The target is a response regulator from Xanthomonadaceae, possibly a single domain of it: MKAQLLFVDDEEALRSLMAEALADHGYEVTTAPNGREALLLLRSKRRFVIVITDFSMPEGVSGLDVIMEATRAQPEARLVVASGLSRSQLPPFPPAVTFVPKPYRLEQLVAAIEHGVPRDPHGIAPSGR

The starting design is a 63-residue minibinder: GGAQRRRVRRTLGQLARVVKRFRREAPMSHRELMRVLRLFKYFFLPPSDGITLDDLERFVNAQ

The predicted pose of the binder on its target:
């Protein structure tokens, strides 16, 4: 079984294109169209190695909500937040969360996924990477 | 190089499949198509590839 990746973004075209592109990089990709669906997946029996979420989602469950839930429910998942806001404009995230600025290119996202530090109980990954 | 062009060609194939699927599921306005193509060009193509939105539109419509 390939590494399980959850990709959360409210833009259907981006979700579809990213699912195919990330699958070509060897991941088994599950997508969620909003934070609510993402929370359901995170709370399920599914185990994700990587969770990628947009920060700004319009339906009341934000990327912060997704990251906090992933921290609780998927404690070993590598967590990535994509946002057009600067790191200083965002609320604090747990230390192991990797930040990717929007706009990003696919190769930046893949590099963040593949070269990020895996989470552990005493995570050492710098915030805002 | 040849590796770069092959990667771009594979990525264009992914675009074509996604657009074809969207069109089978529902009619797609020109505005909706252009949004998909802009997202694709922005996130997936090299910055200096010379491929325009018009090129992408012609490509997907030929598929």
């Amino acid at each position: 079984m390939k590494a399980q990746l959850l990709f959360v973004d409210d833009e259907e075209a981006l979700r579809s294109l990213m699912a195919e592109a990330l699958a070509d990089h060897g991941y088994e990709v599950t997508t969620a169209p909003n934070g609510r669906e993402a929370l359901l997946l995170l709370r399920s029996k599914r185990r994700f190695v990587i969770v990628i979420t947009d920060f700004s989602m319009p339906e009341g469950v934000s990327g912060l909500d997704v990251i906090m839930e992933a921290t609780r429910a998927q404690p070993e998942a590598r967590l990535v937040v994509a946002s057009g806001l600067s790191r200083s404009q965002l609320p604090p995230f747990p230390p192991a969360v990797t930040f990717v600025p929007k706009p990003y290119r696919l190769e930046q996202l893949v590099a963040a996924i593949e070269h990020g530090v895996p989470r552990d109980p005493h995570g050492i990954a710098p915030s805002g990477r | 190089g040849g590796a770069q062009r092959r990667r771009v060609r594979r990525t264009l194939g992914q675009l074509a499949r996604v657009v074809k699927r969207f069109r089978r599921e529902a009619p797609m306005s020109h505005r909706e198509l252009m949004r998909v193509l802009r997202l694709f060009k922005y996130f997936f193509l090299p910055p200096s590839d010379g491929i325009t939105l018009d090129d992408l539109e012609r490509f997907v419509n030929a598929q």

The site includes a helical stretch of the target from E12 to D24, the loop residue E11, and a second segment from K102 to E107. The binder faces it with two helices. Every structure here is predicted, and every outcome comes from comparing computed interfaces, with nothing measured. Each design is judged against the parent sequence, the best so far, and swaps always refer to binder positions.

## Position 35

What happens if we swap R to N at position 35? The design scores level with the parent sequence, which stays. Both side chains only graze target E11 from helix 2, so there seems to be little here to lose.

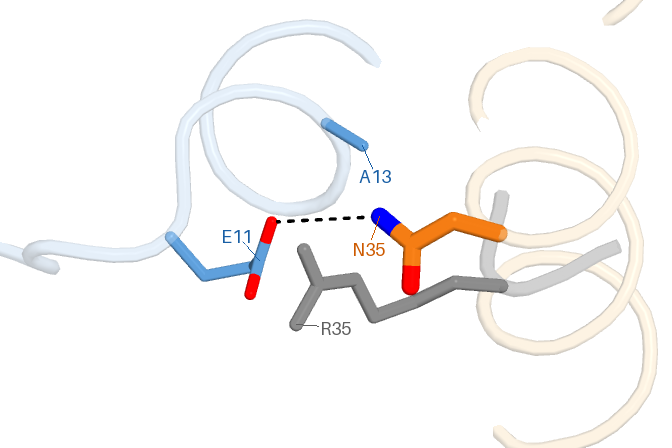
R to N at position 35, with the old side chain gray, the new one orange, and target E11 and A13 blue. These views use one predicted model apiece and draw its polar contacts as dashes; the discussion ignores those that don't recur across predictions.

## Positions 14 and 36

What about Q to G at position 14 together with V to W at position 36? The pair scores about even with the parent sequence and is not kept. On helix 1, glycine nearly loses touch with target E20. On helix 2, tryptophan reaches beyond target A13 to S16 and L17. A loss and a gain may cancel, or neither may matter much.

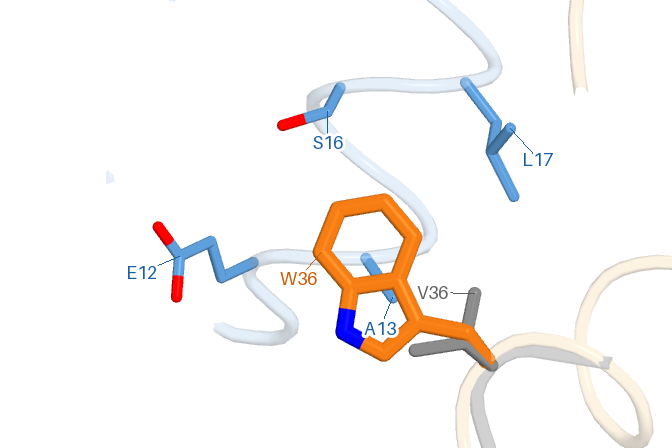
V to W at position 36, with target E12, A13, S16 and L17.

## Position 10

How does R to L at position 10 fare? It scores below the parent sequence. The arginine, on helix 1, only brushes target D24, and the variant cannot be placed reliably on the target. Losing a positive charge near an acidic surface might matter, but the contacts do not explain the drop.

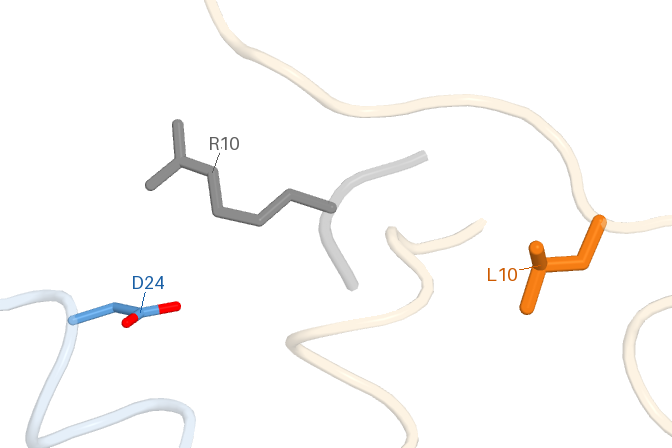
R to L at position 10, overlaid on the parent's pose, near target D24.

## Position 15

What would you expect from L to P at position 15? This design scores below the parent sequence. Leucine hardly reaches target L17, and the proline variant has no dependable predicted placement. Proline lacks the backbone hydrogen that a helix uses for hydrogen bonding, so a disturbed helix 1 is a plausible cause.

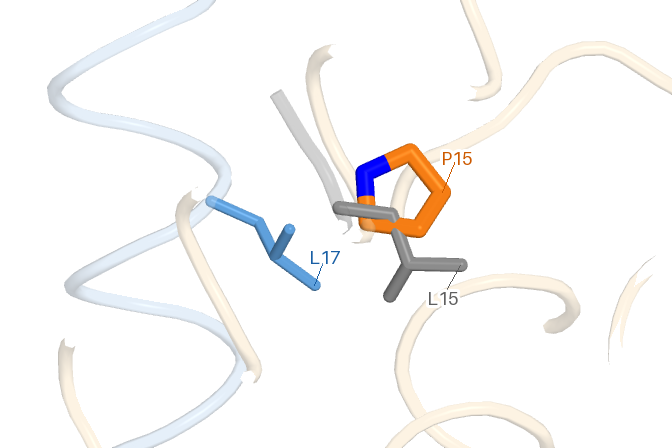
L to P at position 15, overlaid on the parent's pose, near target L17.

## Position 14

And Q to I at position 14? The design scores far above the parent sequence and takes its place. Glutamine rested against target E20, whereas isoleucine settles against target L17 and A21. A branched hydrocarbon probably suits this nonpolar patch better than an amide does. Elsewhere, binder R17 gains a salt bridge to target D24, and binder E25 no longer sits near the like charge of target E12, both of which may help.

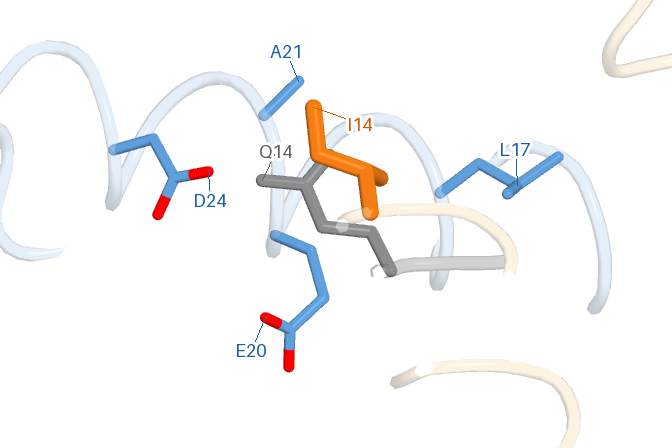
Q to I at position 14, with target L17, E20, A21 and D24.

## Positions 11 and 43

What comes of pairing T to H at position 11 with F to Y at position 43? Together they score above the parent sequence, and both are carried forward. Threonine had no steady partner, while histidine reaches from helix 1 to target L106. On helix 2, tyrosine keeps the ring's contacts with target L14, M18, K102 and Y104, holds the backbone hydrogen bond to L106, and adds P103. Either swap, or both, could supply the gain.

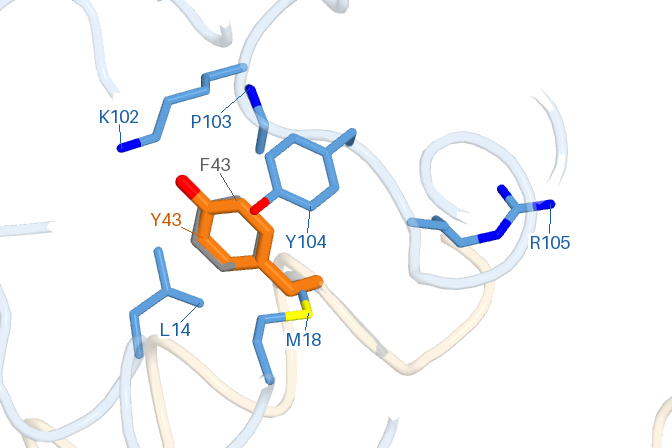
F to Y at position 43, with target L14, M18 and K102 through R105.

## Positions 7 and 42

Where does R to Y at position 7, with Y to M at position 42, leave us? The design scores on a par with the parent sequence, and neither swap is kept. Position 7, on helix 1, trades its salt bridge with target E107 for a hydrogen bond. On helix 2, methionine leans on target P103, which the parent's tyrosine only skims. The two effects may offset each other.

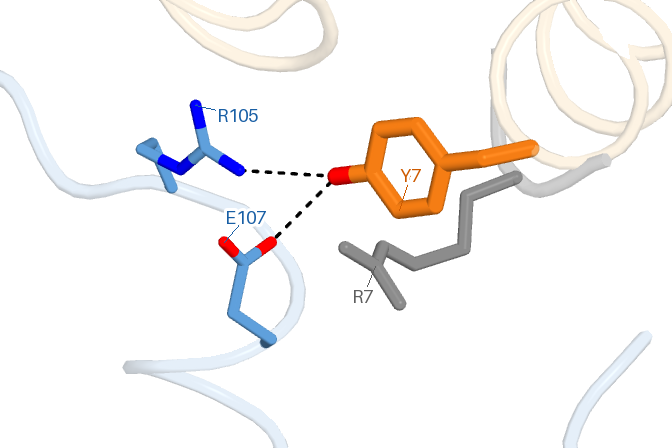
R to Y at position 7, with target R105 and E107.

## Positions 14 and 21

What if we swap I to H at position 14 and R to H at position 21? The result scores far below the parent sequence. Binder H14 touches target E20 and A21, as isoleucine does in this parent, and adds D24, but it is a more polar side chain. Binder H21 loses the arginine's salt bridge to target E20 and finds no lasting replacement. Both changes could be costly, and their shares cannot be separated.

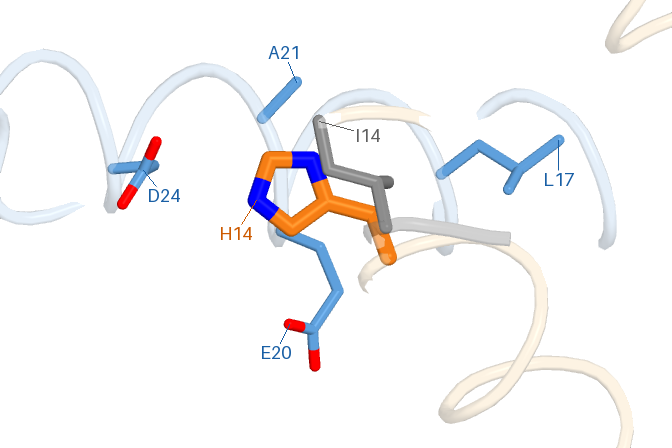
I to H at position 14, with target L17, E20, A21 and D24.

## Position 17

How does R to K at position 17 compare? It scores level with the parent sequence, so arginine stays. Lysine keeps the salt bridge from helix 1 to target E20 but drops the one to D24. Binder R10 then pairs with target D24, which may compensate.

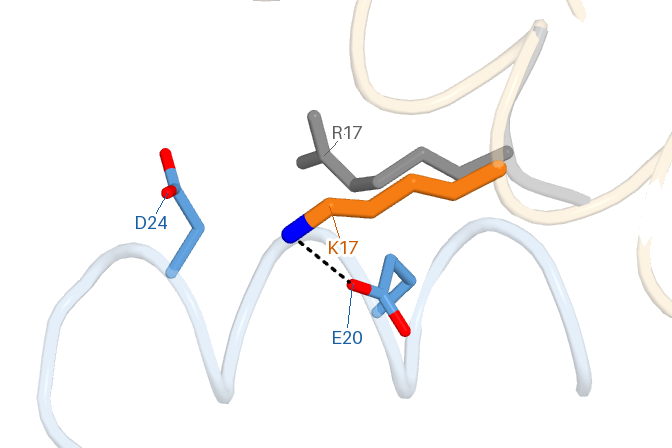
R to K at position 17, with target E20 and D24.

## Position 39

What does L to F at position 39 do? The design scores much like the parent sequence and is set aside. Leucine, on helix 2, lies against target E11 and A13, and phenylalanine extends this to L14. Binder F22 meanwhile loses target A13, so the packing may simply be redistributed.

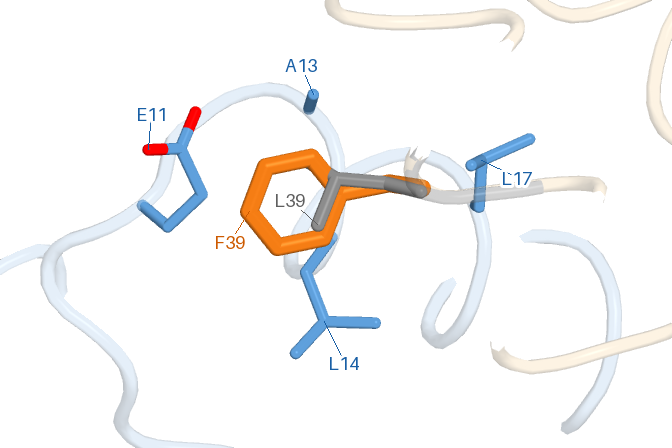
L to F at position 39, with target E11, A13, L14 and L17.

## Position 42

What about Y to L at position 42? This design scores above the parent sequence and replaces it. Tyrosine only skimmed target P103 and Y104, while leucine sits against P103. A compact aliphatic side chain may fit the proline ring well. Methionine also reached it, with no net gain, so either the exact shape matters or the accompanying swap at position 7 hid a benefit.

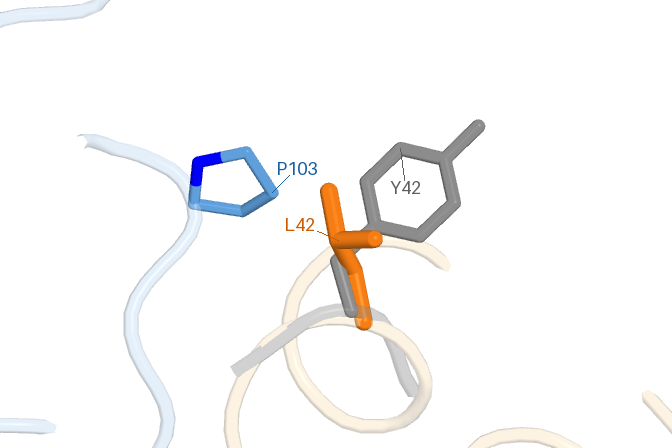
Y to L at position 42, with target P103.

## Position 22

How does F to W at position 22 turn out? It scores about even with the parent sequence, which keeps phenylalanine. From helix 1, tryptophan retains target E12 and S16, adds A13 and forms a hydrogen bond to S16. Such a bond may do little more than replace one with water.

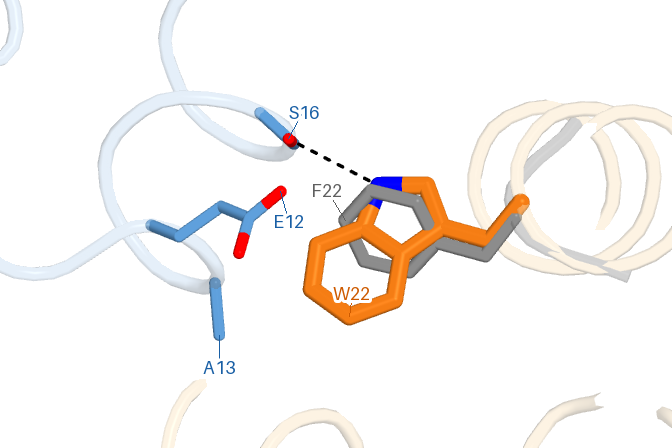
F to W at position 22, with target E12, A13 and S16.

## Positions 22 and 43

What follows from F to A at position 22 plus Y to R at position 43? The pair scores below the parent sequence. Alanine falls out of reach of target E12 and S16. Arginine still lies along target L14, M18 and P103 and bonds to the Y104 backbone, but no longer packs against K102 or Y104. Binder L42 also loses target P103. Removing either aromatic ring could account for the decline.

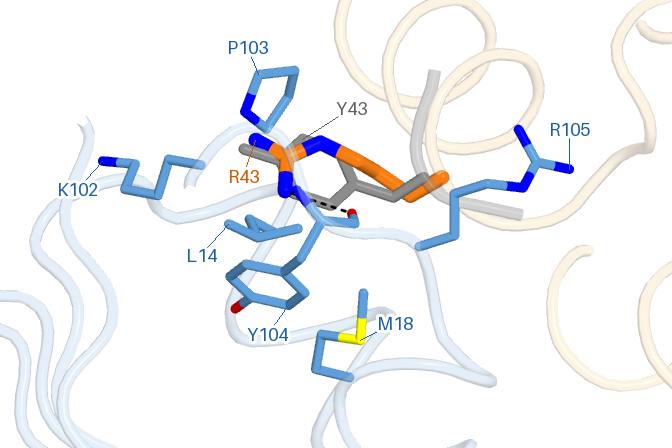
Y to R at position 43, with target L14, M18 and K102 through R105.

## Positions 36 and 43

And V to F at position 36 with Y to I at position 43? This combination scores below the parent sequence. Phenylalanine keeps target A13 and adds L17. Isoleucine holds the backbone bond to target L106 but shifts onto R105 and L106, leaving the ring's site around L14, M18 and Y104. That vacancy seems the likelier cause, although neither swap is tested alone.

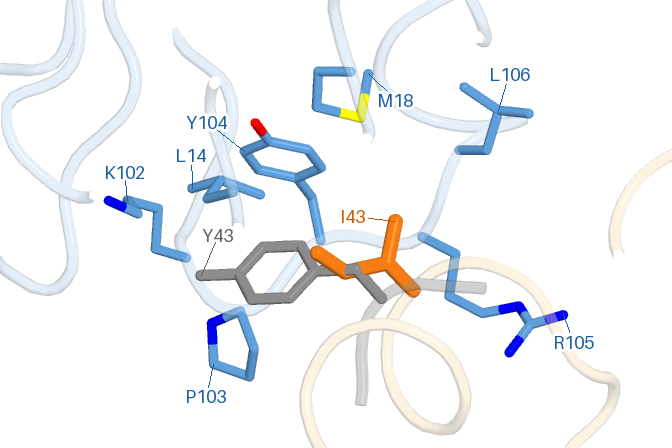
Y to I at position 43, with target L14, M18 and K102 through L106.

## Positions 18 and 39

What do you predict for V to R at position 18 and L to V at position 39? The design scores below the parent sequence. On helix 1, arginine stays against target S16 and L17 but loses E20, forming no salt bridge. Position 39 moves from target E11 to A13, L14 and L17. A charge beside the nonpolar target L17 may be unfavorable, though either swap could be responsible.

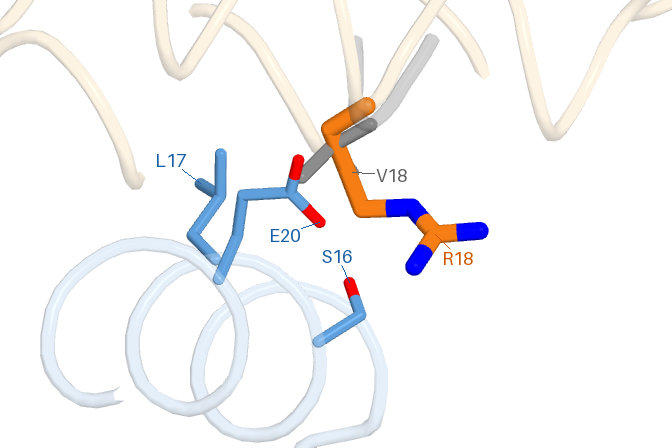
V to R at position 18, with target S16, L17 and E20.

## Position 17 again

What happens with R to V at position 17? It scores on a par with the parent sequence and is not adopted. Valine still touches target E20 but cannot form the salt bridges to E20 and D24. As with lysine, binder R10 picks up target D24, suggesting that a neighbor can cover for the missing charge.

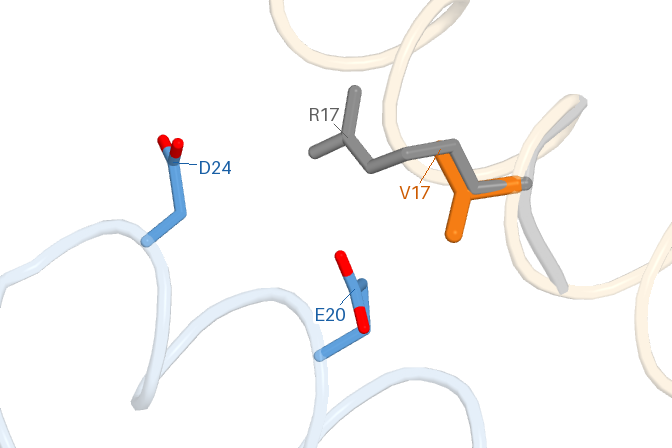
R to V at position 17, with target E20 and D24.

## Position 43

How does Y to T at position 43 fare? The design scores below the parent sequence. Threonine preserves the backbone bond to target L106 but loses the ring's packing against L14, M18, K102, P103 and Y104, and several helix 1 contacts shift too. Since this swap stands alone, it suggests that the backbone bond cannot substitute for a side chain that fills the site.

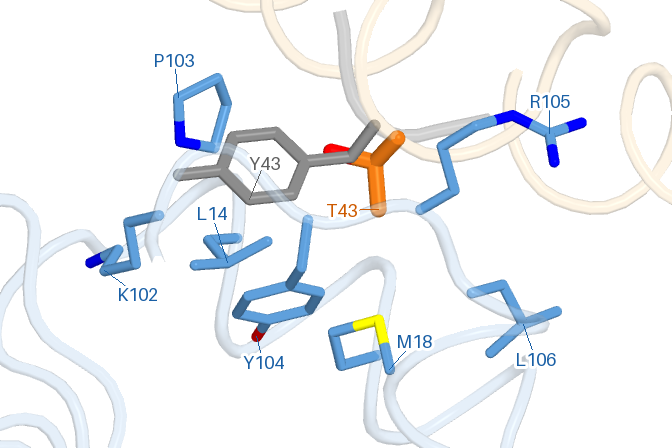
Y to T at position 43, with target L14, M18 and K102 through L106.

## What the target wants

The best design carries T to H at position 11, Q to I at position 14, Y to L at position 42 and F to Y at position 43. It scores far above the start, and its interface is predicted with confidence.

Its sequence is: GGAQRRRVRRHLGILARVVKRFRREAPMSHRELMRVLRLFKLYFLPPSDGITLDDLERFVNAQ

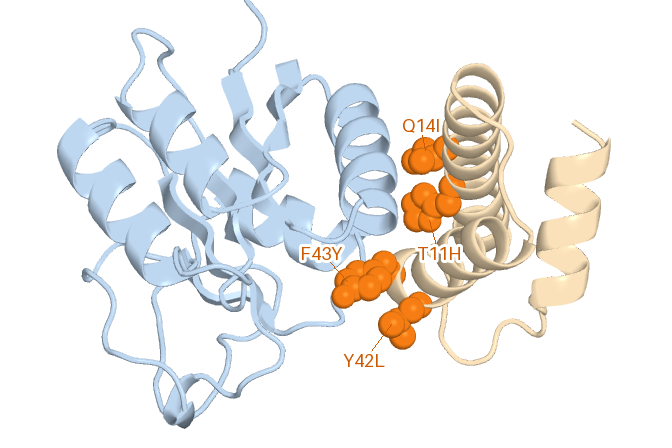
The whole final complex, with the target pale blue, the binder pale orange and the side chains that differ from the start as orange spheres.

On helix 1, the predictions favor nonpolar side chains facing target L17 and A21. Isoleucine at position 14 has the clearest support, with valine nearby at 18. Around them, binder R17 and R21 pair with the acidic target helix, R7 pairs with target E107, and H11 meets target L106. The charge at position 17 appears dispensable, while that at 21 is safer kept.

On helix 2, they favor an aromatic ring at position 43, between target L14, M18 and Y104, and leucine at 42 against target P103. Binder F40 and F44 also cover nonpolar target surface, though neither is varied. Larger rings at positions 22, 36 and 39 add contacts with no evident benefit.

The predictions argue against a nonaromatic residue at position 43, proline at 15 and leucine at 10. On the less certain evidence of paired swaps, they also disfavor histidines at 14 and 21, and arginine at 18 with valine at 39.